Designing a minibinder against an MBL fold metallo-hydrolase

A tryptophan on an exposed strand marks the binding site on this target, an MBL fold metallo-hydrolase from the TACK group. The starting minibinder runs its fourth strand alongside that strand and reaches across to a neighbouring helix. Every structure and binding effect described here is computed rather than measured.

Target sequence: MIKANGKLWLIEAGGDPFDLVKALNLLNISPRQLDGIFLTHGHFDHVTGLIALQGKSTPIYLHHRDLFILPQRIAQDIEGQIVKLRGGEKFEISEDLEMQVLHSPGHTPGSCCYYLPSEGILFSGDTVFTGGFVGRTDLPGGNFKLLVQSLQTLSHLEVRHLLPSHGPPALNNGRDQLLYALRTLL

Starting binder: MTVDEFEELLRKIEREKGVEYELLYVEKEGKKELGVFKLRIDGKLYLEIYFTNGKDEILAIFKKQ

Here is the predicted structure of the unmutated complex.
């Protein structure tokens, strides 16, 4: 058993349940050992890995506005496990560690970033990427004006590390990426 | 577990399972540690982010292209 005495959380589930199971198994982690899974948004390439969940009691956190973004089969499979987010929730990951849910619509109506304020860590999903790139807004539920507003709000945070779901992380210069994205879009 | 212990697990997997890893970044501050790793598993590239506060853990795994 790799896990010692604490809780284990997963950010996102990926698009392939076989890939997720294989990655966890290499680390000697059973999917049932996860205390919860936080989804940044409901697109298939971020949620299809959830098919790999063996214990149907594992909480799966998703913003309520992305429920009908979920592929129908996935939505049916995880219906009883979904914990609906609205944005603004604060999760005590441990006594000393808080994670904040930041509703950041634009790529999808229910896109969220997950922020650890004490660490300056922002898990940005597909909202913003290293190099000032941003999530596309032309898919169903996308909205460019909301994306710009979300980036403006996020740019006021102290972000040391930007950890997007695609591409490289931005380490020790995370806020610069948000500012670059805004400069490009405005 | 610590980032060093997590890396040792990856190193063992690398020797035994044909997985390749590369440590990209480590930050340690007291009990709080962040590790960022690139993995190649069966020809597929992954970014693996491991954070711990000495008790609880956050794991993020992203498939790269």
């Amino acid at each position: 058993m790799i896990k010692a005495n604490g809780k284990l959380w997963l950010i996102e589930a990926g698009g392939d349940p076989f890939d997720l199971v294989k990655a966890l198994n290499l680390l000697n982690i059973s999917p049932r050992q996860l205390d919860g899974i936080f989804l940044t948004h409901g697109h298939f390439d971020h949620v299809t890995g959830l098919i790999a969940l063996q214990g149907k009691s594992t909480p799966i956190y998703l913003h309520h506005r992305d429920l009908f973004i979920l592929p129908q089969r996935i939505a049916q499979d995880i219906e009883g496990q979904i914990v609906k987010l609205r944005g603004g929730e604060k999760f005590e990951i441990s006594e000393d560690l808080e994670m904040q849910v930041l509703h950041s619509p634009g790529h999808t109506p229910g896109s969220c970033c997950y922020y650890l304020p004490s660490e300056g860590i922002l898990f940005s999903g597909d909202t913003v990427f290293t190099g000032g790139f941003v999530g596309r807004t032309d898919l169903p539920g996308g909205n460019f004006k909301l994306l710009v507003q979300s980036l403006q709000t996020l740019s006021h945070l102290e972000v040391r590390h930007l950890l997007p779901s695609h591409g490289p992380p931005a380490l020790n210069n995370g806020r610069d990426q948000l500012l670059y994205a805004l400069r490009t879009l405005l | 577990m610590t980032v060093d212990e997590f890396e040792e697990l990856l190193r063992k997997i690398e020797r035994e399972k044909g997985v390749e890893y590369e440590l990209l970044y480590v930050e340690k501050e007291g009990k709080k540690e962040l590790g960022v790793f690139k993995l190649r598993i069966d020809g597929k590239l992954y970014l693996e982010i491991y954070f711990t506060n000495g008790k609880d853990e956050i794991l993020a795994i992203f498939k790269k292209q």

Each trial makes one or more swaps in the parent sequence, meaning the best binder so far. Residues belong to the binder unless marked as the target's.

1. Loop residue Asp42 forms a salt bridge with target Lys22. Is Asp42→Ser predicted to bind more tightly or more loosely than the parent sequence? Neither; predicted affinity is about equal, and the swap is dropped. Ser42 finds no lasting partner, but the binder moves, bringing Leu39 against target Leu27 and Ile41 against target Ala23. These contacts may offset the lost bridge.

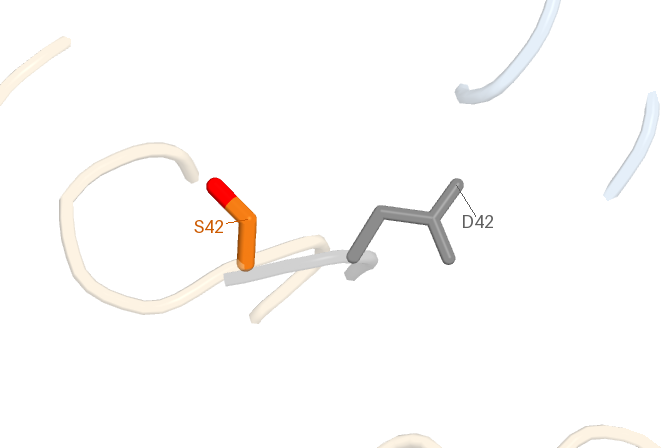
Asp42→Ser, with the old binder overlaid on the new pose, the old side chain gray and the new orange; target residues, blue in these close-ups, are too distant to draw here. These views use one predicted model apiece and draw its polar contacts as dashes; only those that persist from model to model count as bonds in the text.

2. Phe62, on the fourth strand, rests against target Glu12 and Ser165. How does Phe62→Gln change predicted binding? It boosts it, and the variant becomes the parent sequence. Gln62 meets target Phe123 and hydrogen-bonds to the backbone of target Pro164. The binder also resettles, with Leu47 reaching target Leu27, so the gain may owe more to overall fit than to glutamine itself.

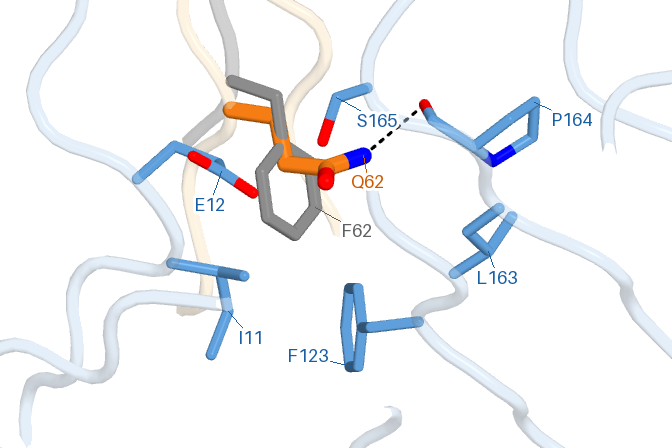
Phe62→Gln near target Glu12, Phe123, Pro164 and Ser165, with the old binder overlaid.

3. Tyr50, on the third strand, leans on target Leu163. Is predicted binding lost with Tyr50→Ile? No, it is preserved, though the swap is not kept. Isoleucine touches the same leucine, suggesting that this contact needs neither the ring nor its hydroxyl.

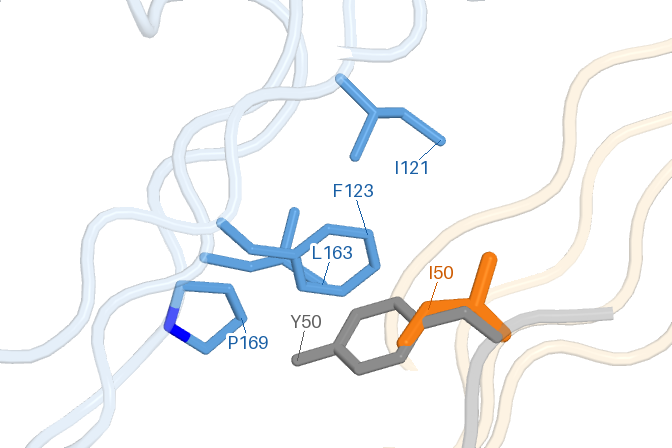
Tyr50→Ile near target Ile121, Phe123, Leu163 and Pro169.

4. Glu57, on the fourth strand, only grazes target Lys3 and Asn5. Does Glu57→Ile come out better, worse or tied in the predictions? Far better, and it is carried forward. As the binder repositions, Ile57 nestles against target Ile2 and Leu8, and its backbone pairs with target Lys7 and Trp9. Isoleucine favors strands and probably covers this greasy patch much better than a charged side chain can.

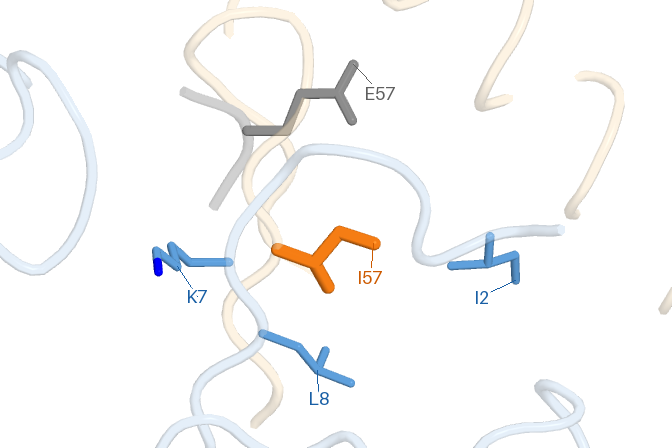
Glu57→Ile near target Ile2, Lys7 and Leu8, with the old binder overlaid.

5. Leu45, on the third strand, lies against target Asp19. With Leu45→Pro, should we expect the binder to improve? No, expect a decline; the parent sequence stands. Pro45 makes no stable contact, and nearby Leu47 loses target Ala23 and Leu27. Beyond removing leucine's reach, proline lacks a backbone NH and may distort the strand.

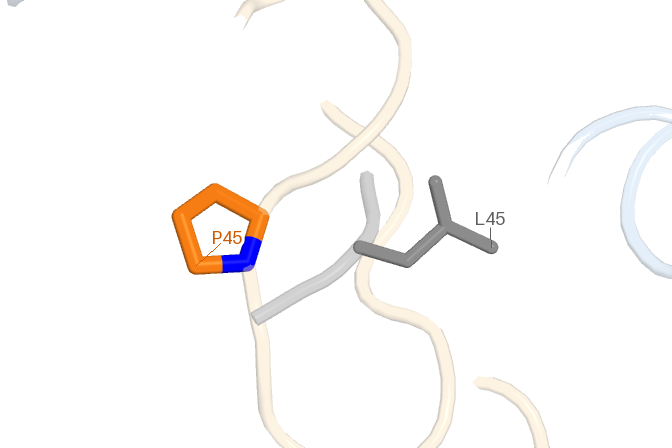
Leu45→Pro, with the old binder overlaid and no target residue near enough to draw.

6. Leu45 still touches target Asp19. Does Leu45→Glu give a tighter or a looser predicted binder? Looser, so leucine stays. Glu45 holds onto nothing on the target and may be repelled by the aspartate. Since proline also gives up this contact, losing leucine's packing is a plausible shared cause.

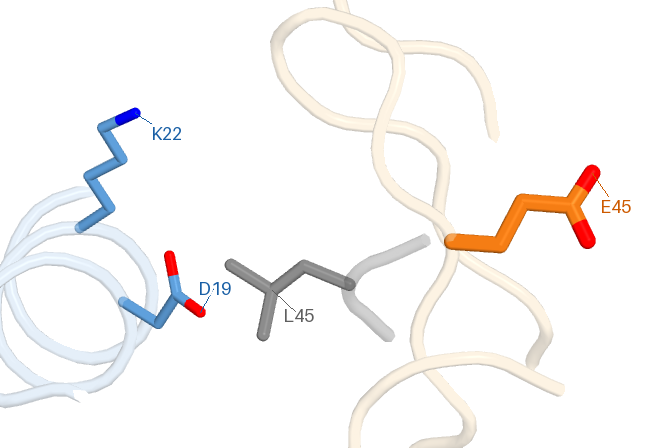
Leu45→Glu near target Asp19 and Lys22.

7. Gln62 now hydrogen-bonds to the backbone of target Pro164 and Gly167 and touches target Ser165 and His166. What does Gln62→Gly do to predicted binding? It leaves it much as it is, and Gln62 remains. Glycine gives up those contacts, while Ile61 picks up target Leu20. The glutamine's hydrogen bonds appear dispensable.

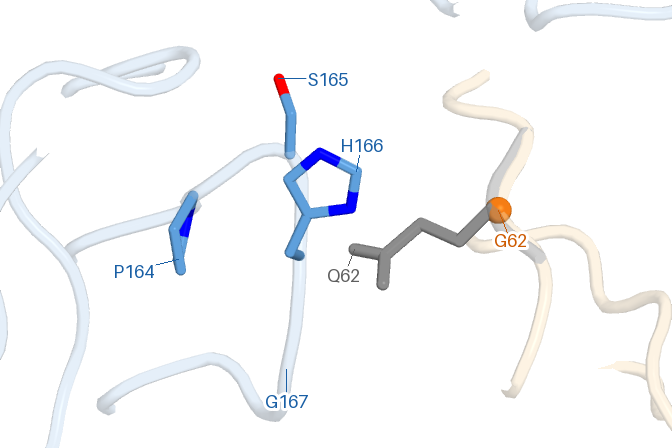
Gln62→Gly near target Pro164, Ser165, His166 and Gly167.

8. Glu27, on the first strand, makes a salt bridge with target Arg160. Does Glu27→Asp cost any predicted binding? Yes, it falls sharply, and the swap is discarded. Asp27 engages nothing, Leu34 leaves target Ile121, and Ile57 leaves target Ile2. Aspartate is one carbon shorter and probably cannot reach the arginine as this parent sequence sits.

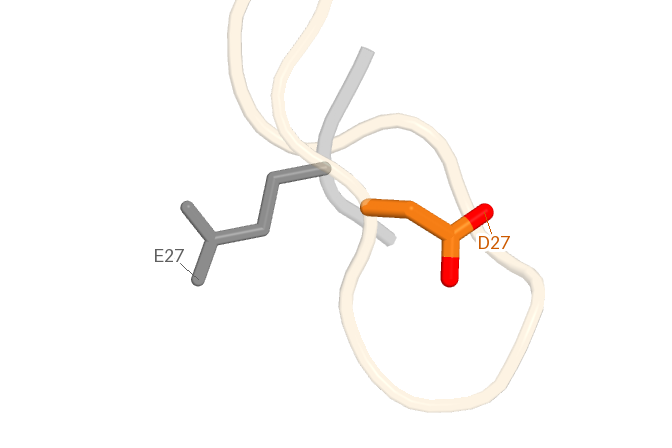
Glu27→Asp, with the old binder overlaid and no target residue near enough to draw.

9. Asp42 still pairs with target Lys22 in its loop. Is Asp42→Leu a predicted gain, loss or tie? A large loss, so Asp42 stays. Leu42 has no steady partner, and the binder slides, parting Ile13 from target Leu27 and Lys17 from target Leu26. Serine lost the bridge harmlessly in an earlier parent sequence, so the trouble may be a bulky, greasy side chain in a polar loop.

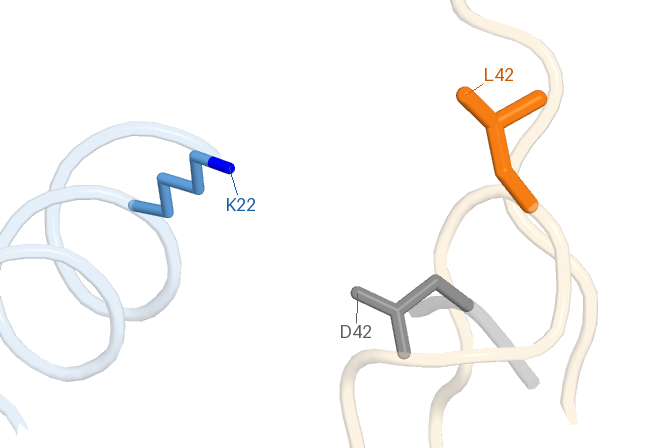
Asp42→Leu near target Lys22.

10. On the first strand, Tyr25 hydrogen-bonds to target Arg160 and touches target His161, Leu171 and Asn172. Glu48, on the third, skims target Gly167 and Pro169, while Ile61, on the fourth, contacts target Ala13 and Asp19. Should Tyr25→Ala + Glu48→Tyr + Ile61→Leu improve the binder? No, a decline is expected, and none is kept. In a changed pose, Tyr48 meets target Ala23 and Leu27, hydrogen-bonding to the alanine's backbone, and Leu61 meets target Leu10. Ala25 retains only a brush with target Leu171. Losing the ring may outweigh the gains, but no swap is isolated.

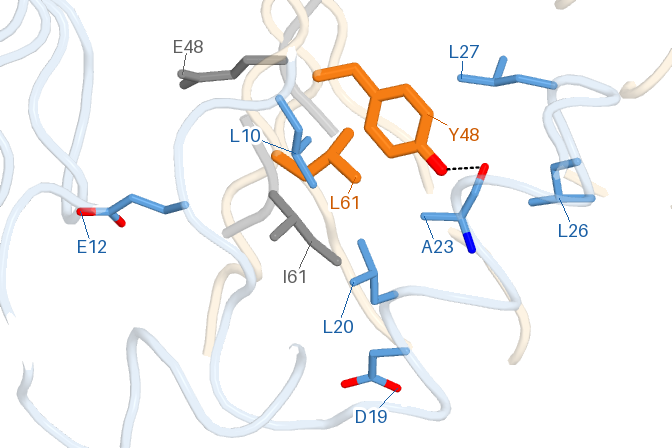
Ile61→Leu + Glu48→Tyr near target Leu10, Asp19, Ala23 and Leu27.

11. Glu48 skims target Gly167 and Pro169, Gln62 bonds to the backbone of target Pro164 and Gly167, and Lys64, in the tail, has no regular partner. Is Glu48→Phe + Gln62→Phe + Lys64→Arg predicted to bind more tightly or more loosely? More tightly, and all three enter the parent sequence. Phe48 lightly touches target Ala23 and Leu27, Phe62 rests on target Glu12, Pro164 and Ser165, and Arg64 hydrogen-bonds to the backbone of target Gly167. The binder tilts into a new position, with Phe6 and Leu9 against target Leu27. Better coverage of that leucine may help, though no single swap can take the credit.

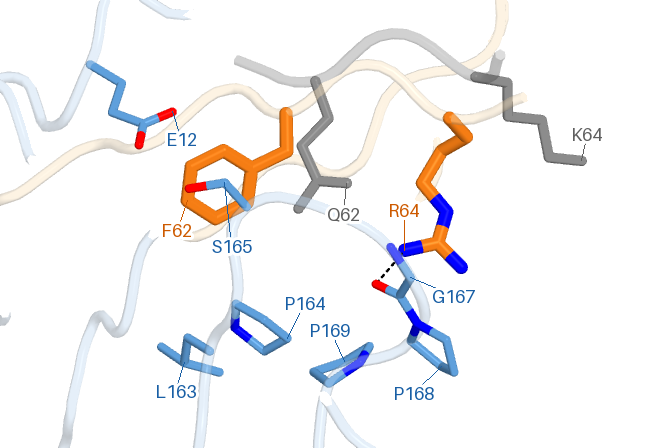
Gln62→Phe + Lys64→Arg near target Glu12, Pro164, Ser165 and Gly167.

12. Glu27 now both bridges to target Arg160 and hydrogen-bonds to target His161. How does Glu27→Asp affect predicted binding in this parent sequence? It leaves it essentially unchanged, and Glu27 stays. This time aspartate keeps both interactions. Read with trial 8, this suggests that the shorter acid serves only when the pose brings its partners within reach.

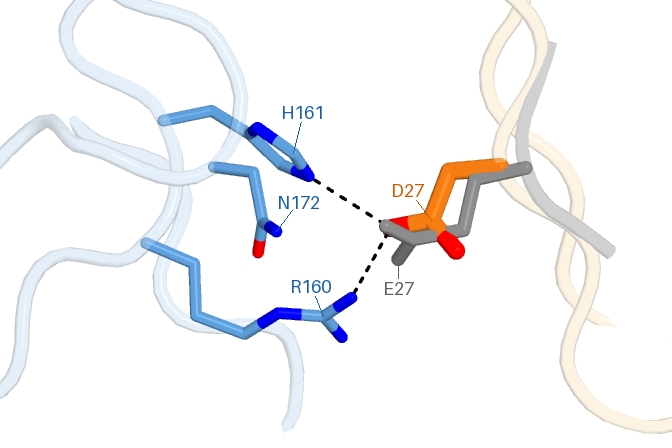
Glu27→Asp near target Arg160, His161 and Asn172.

13. Phe48, on the third strand, just brushes target Ala23 and Leu27. Does predicted binding suffer with Phe48→Tyr? No, it holds steady, and the parent sequence is retained. Tyr48 makes the same glancing contacts, so its hydroxyl seems to add little.

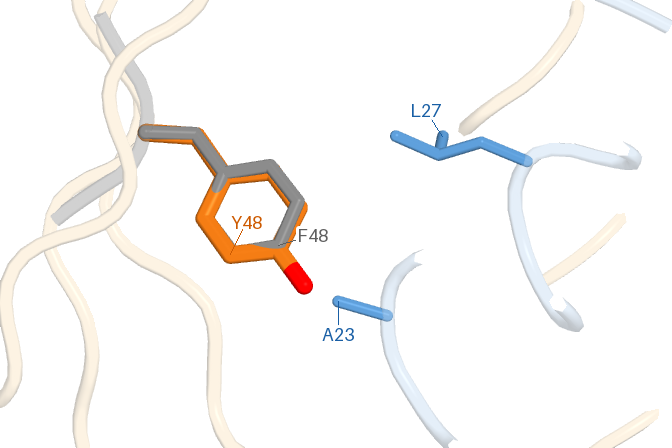
Phe48→Tyr near target Ala23 and Leu27.

14. Phe51, on the third strand, sits among target Leu97, Leu116, Glu119 and Ile121. Is Phe51→Ile computed to be better, worse or tied? Tied, so Phe51 remains. Ile51 keeps target Leu116 and Ile121, leaves the other partners and gains target Phe123. This broad hydrophobic patch apparently accepts either shape.

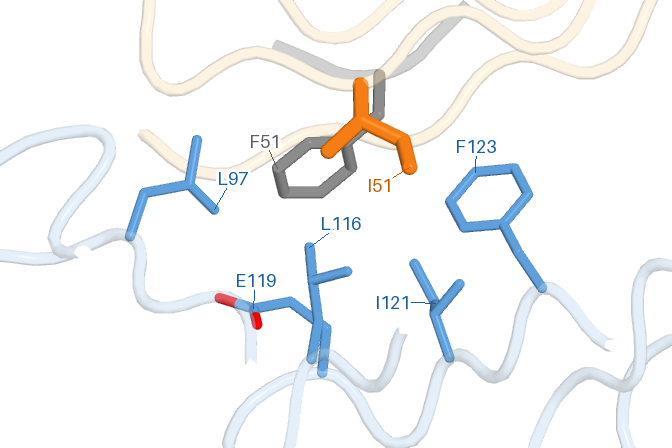
Phe51→Ile near target Leu97, Leu116, Glu119, Ile121 and Phe123.

15. Phe62 lies along target Glu12, Pro164 and Ser165. Would we expect Phe62→Tyr to improve binding? No, expect no meaningful change; the swap is set aside. Tyr62 keeps the proline and serine contacts but loses the glutamate. Its hydroxyl finds no bond to the target, and the position again looks tolerant.

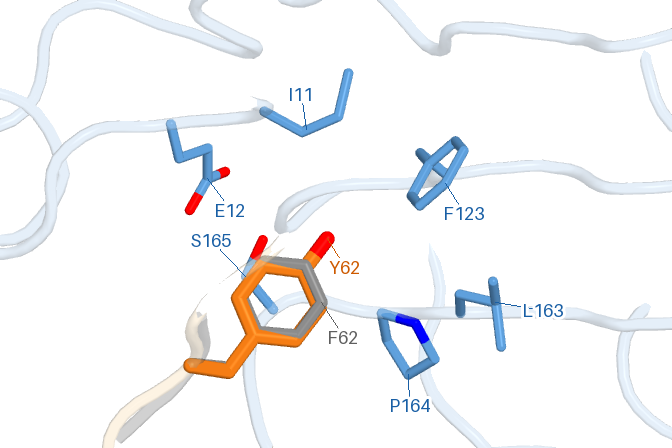
Phe62→Tyr near target Glu12, Pro164 and Ser165.

16. Leu9, in the helix, contacts target Ile2 and Leu27. In the loop before the fourth strand, Lys55 touches target Asn5 and Gly6, while Asp56 touches target Ile93 and hydrogen-bonds to target Ser94 and the target Lys7 backbone. Is Leu9→Tyr + Lys55→Tyr + Asp56→Asn a tighter or a looser predicted binder? Neither, and the swaps are dropped. Tyr9 hydrogen-bonds to the backbone of target Leu26, and Tyr55 adds backbone bonds with target Asn5 and Gly6. However, Asn56 loses target Ser94, Ile13 leaves target Leu26 and Leu27, and Ile57 leaves target Ile2. Gains and losses may simply cancel.

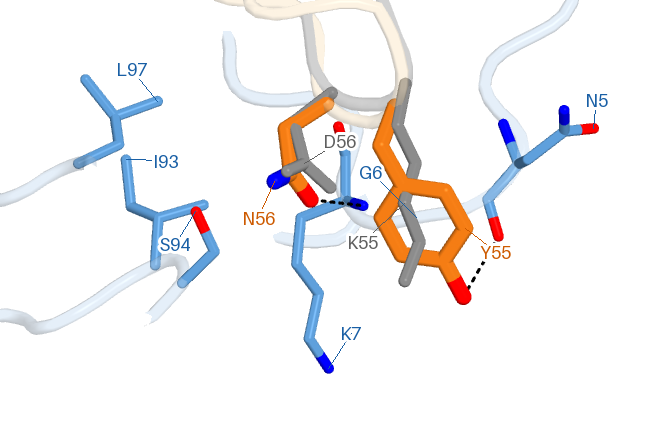
Asp56→Asn + Lys55→Tyr near target Asn5, Gly6, Lys7, Ile93 and Ser94.

The best design overall comes from trial 11. It differs from the start by Glu48→Phe + Glu57→Ile + Lys64→Arg, with position 62 back at phenylalanine. It is predicted to bind far better than the starting binder, with a confidently modelled interface.

Final binder: MTVDEFEELLRKIEREKGVEYELLYVEKEGKKELGVFKLRIDGKLYLFIYFTNGKDIILAIFKRQ

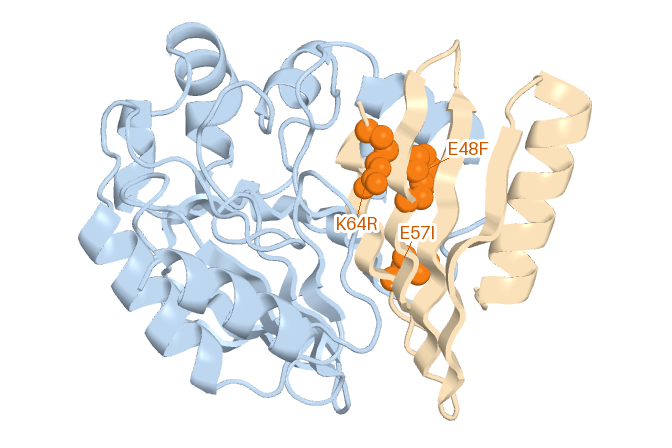
The whole final complex, with the target pale blue, the binder pale orange and side chains that differ from the start as orange spheres.

The predictions favor a binder that pairs the backbone of residues 57 and 59 with target Lys7, Trp9 and Ile11 and surrounds that pairing with hydrophobic side chains. The clearest preference is isoleucine over glutamate at 57, facing target Ile2 and Leu8. Ile58 covers target Trp9, phenylalanine or isoleucine at 51 covers target Leu116 and Ile121, and the binder's nonpolar helix face covers target Leu27.

At the edges, the predictions favor an acid at 27 that reaches target Arg160, with glutamate the safer length, and a small polar residue at 42 near target Lys22. Tyr25, Phe48 and Arg64 are reasonable to keep, though their individual worth is unresolved, while 50 and 62 tolerate change. They argue against leucine at 42, proline or glutamate in place of Leu45, and trading hydrophobic contact for extra hydrogen bonds in the hope of a gain.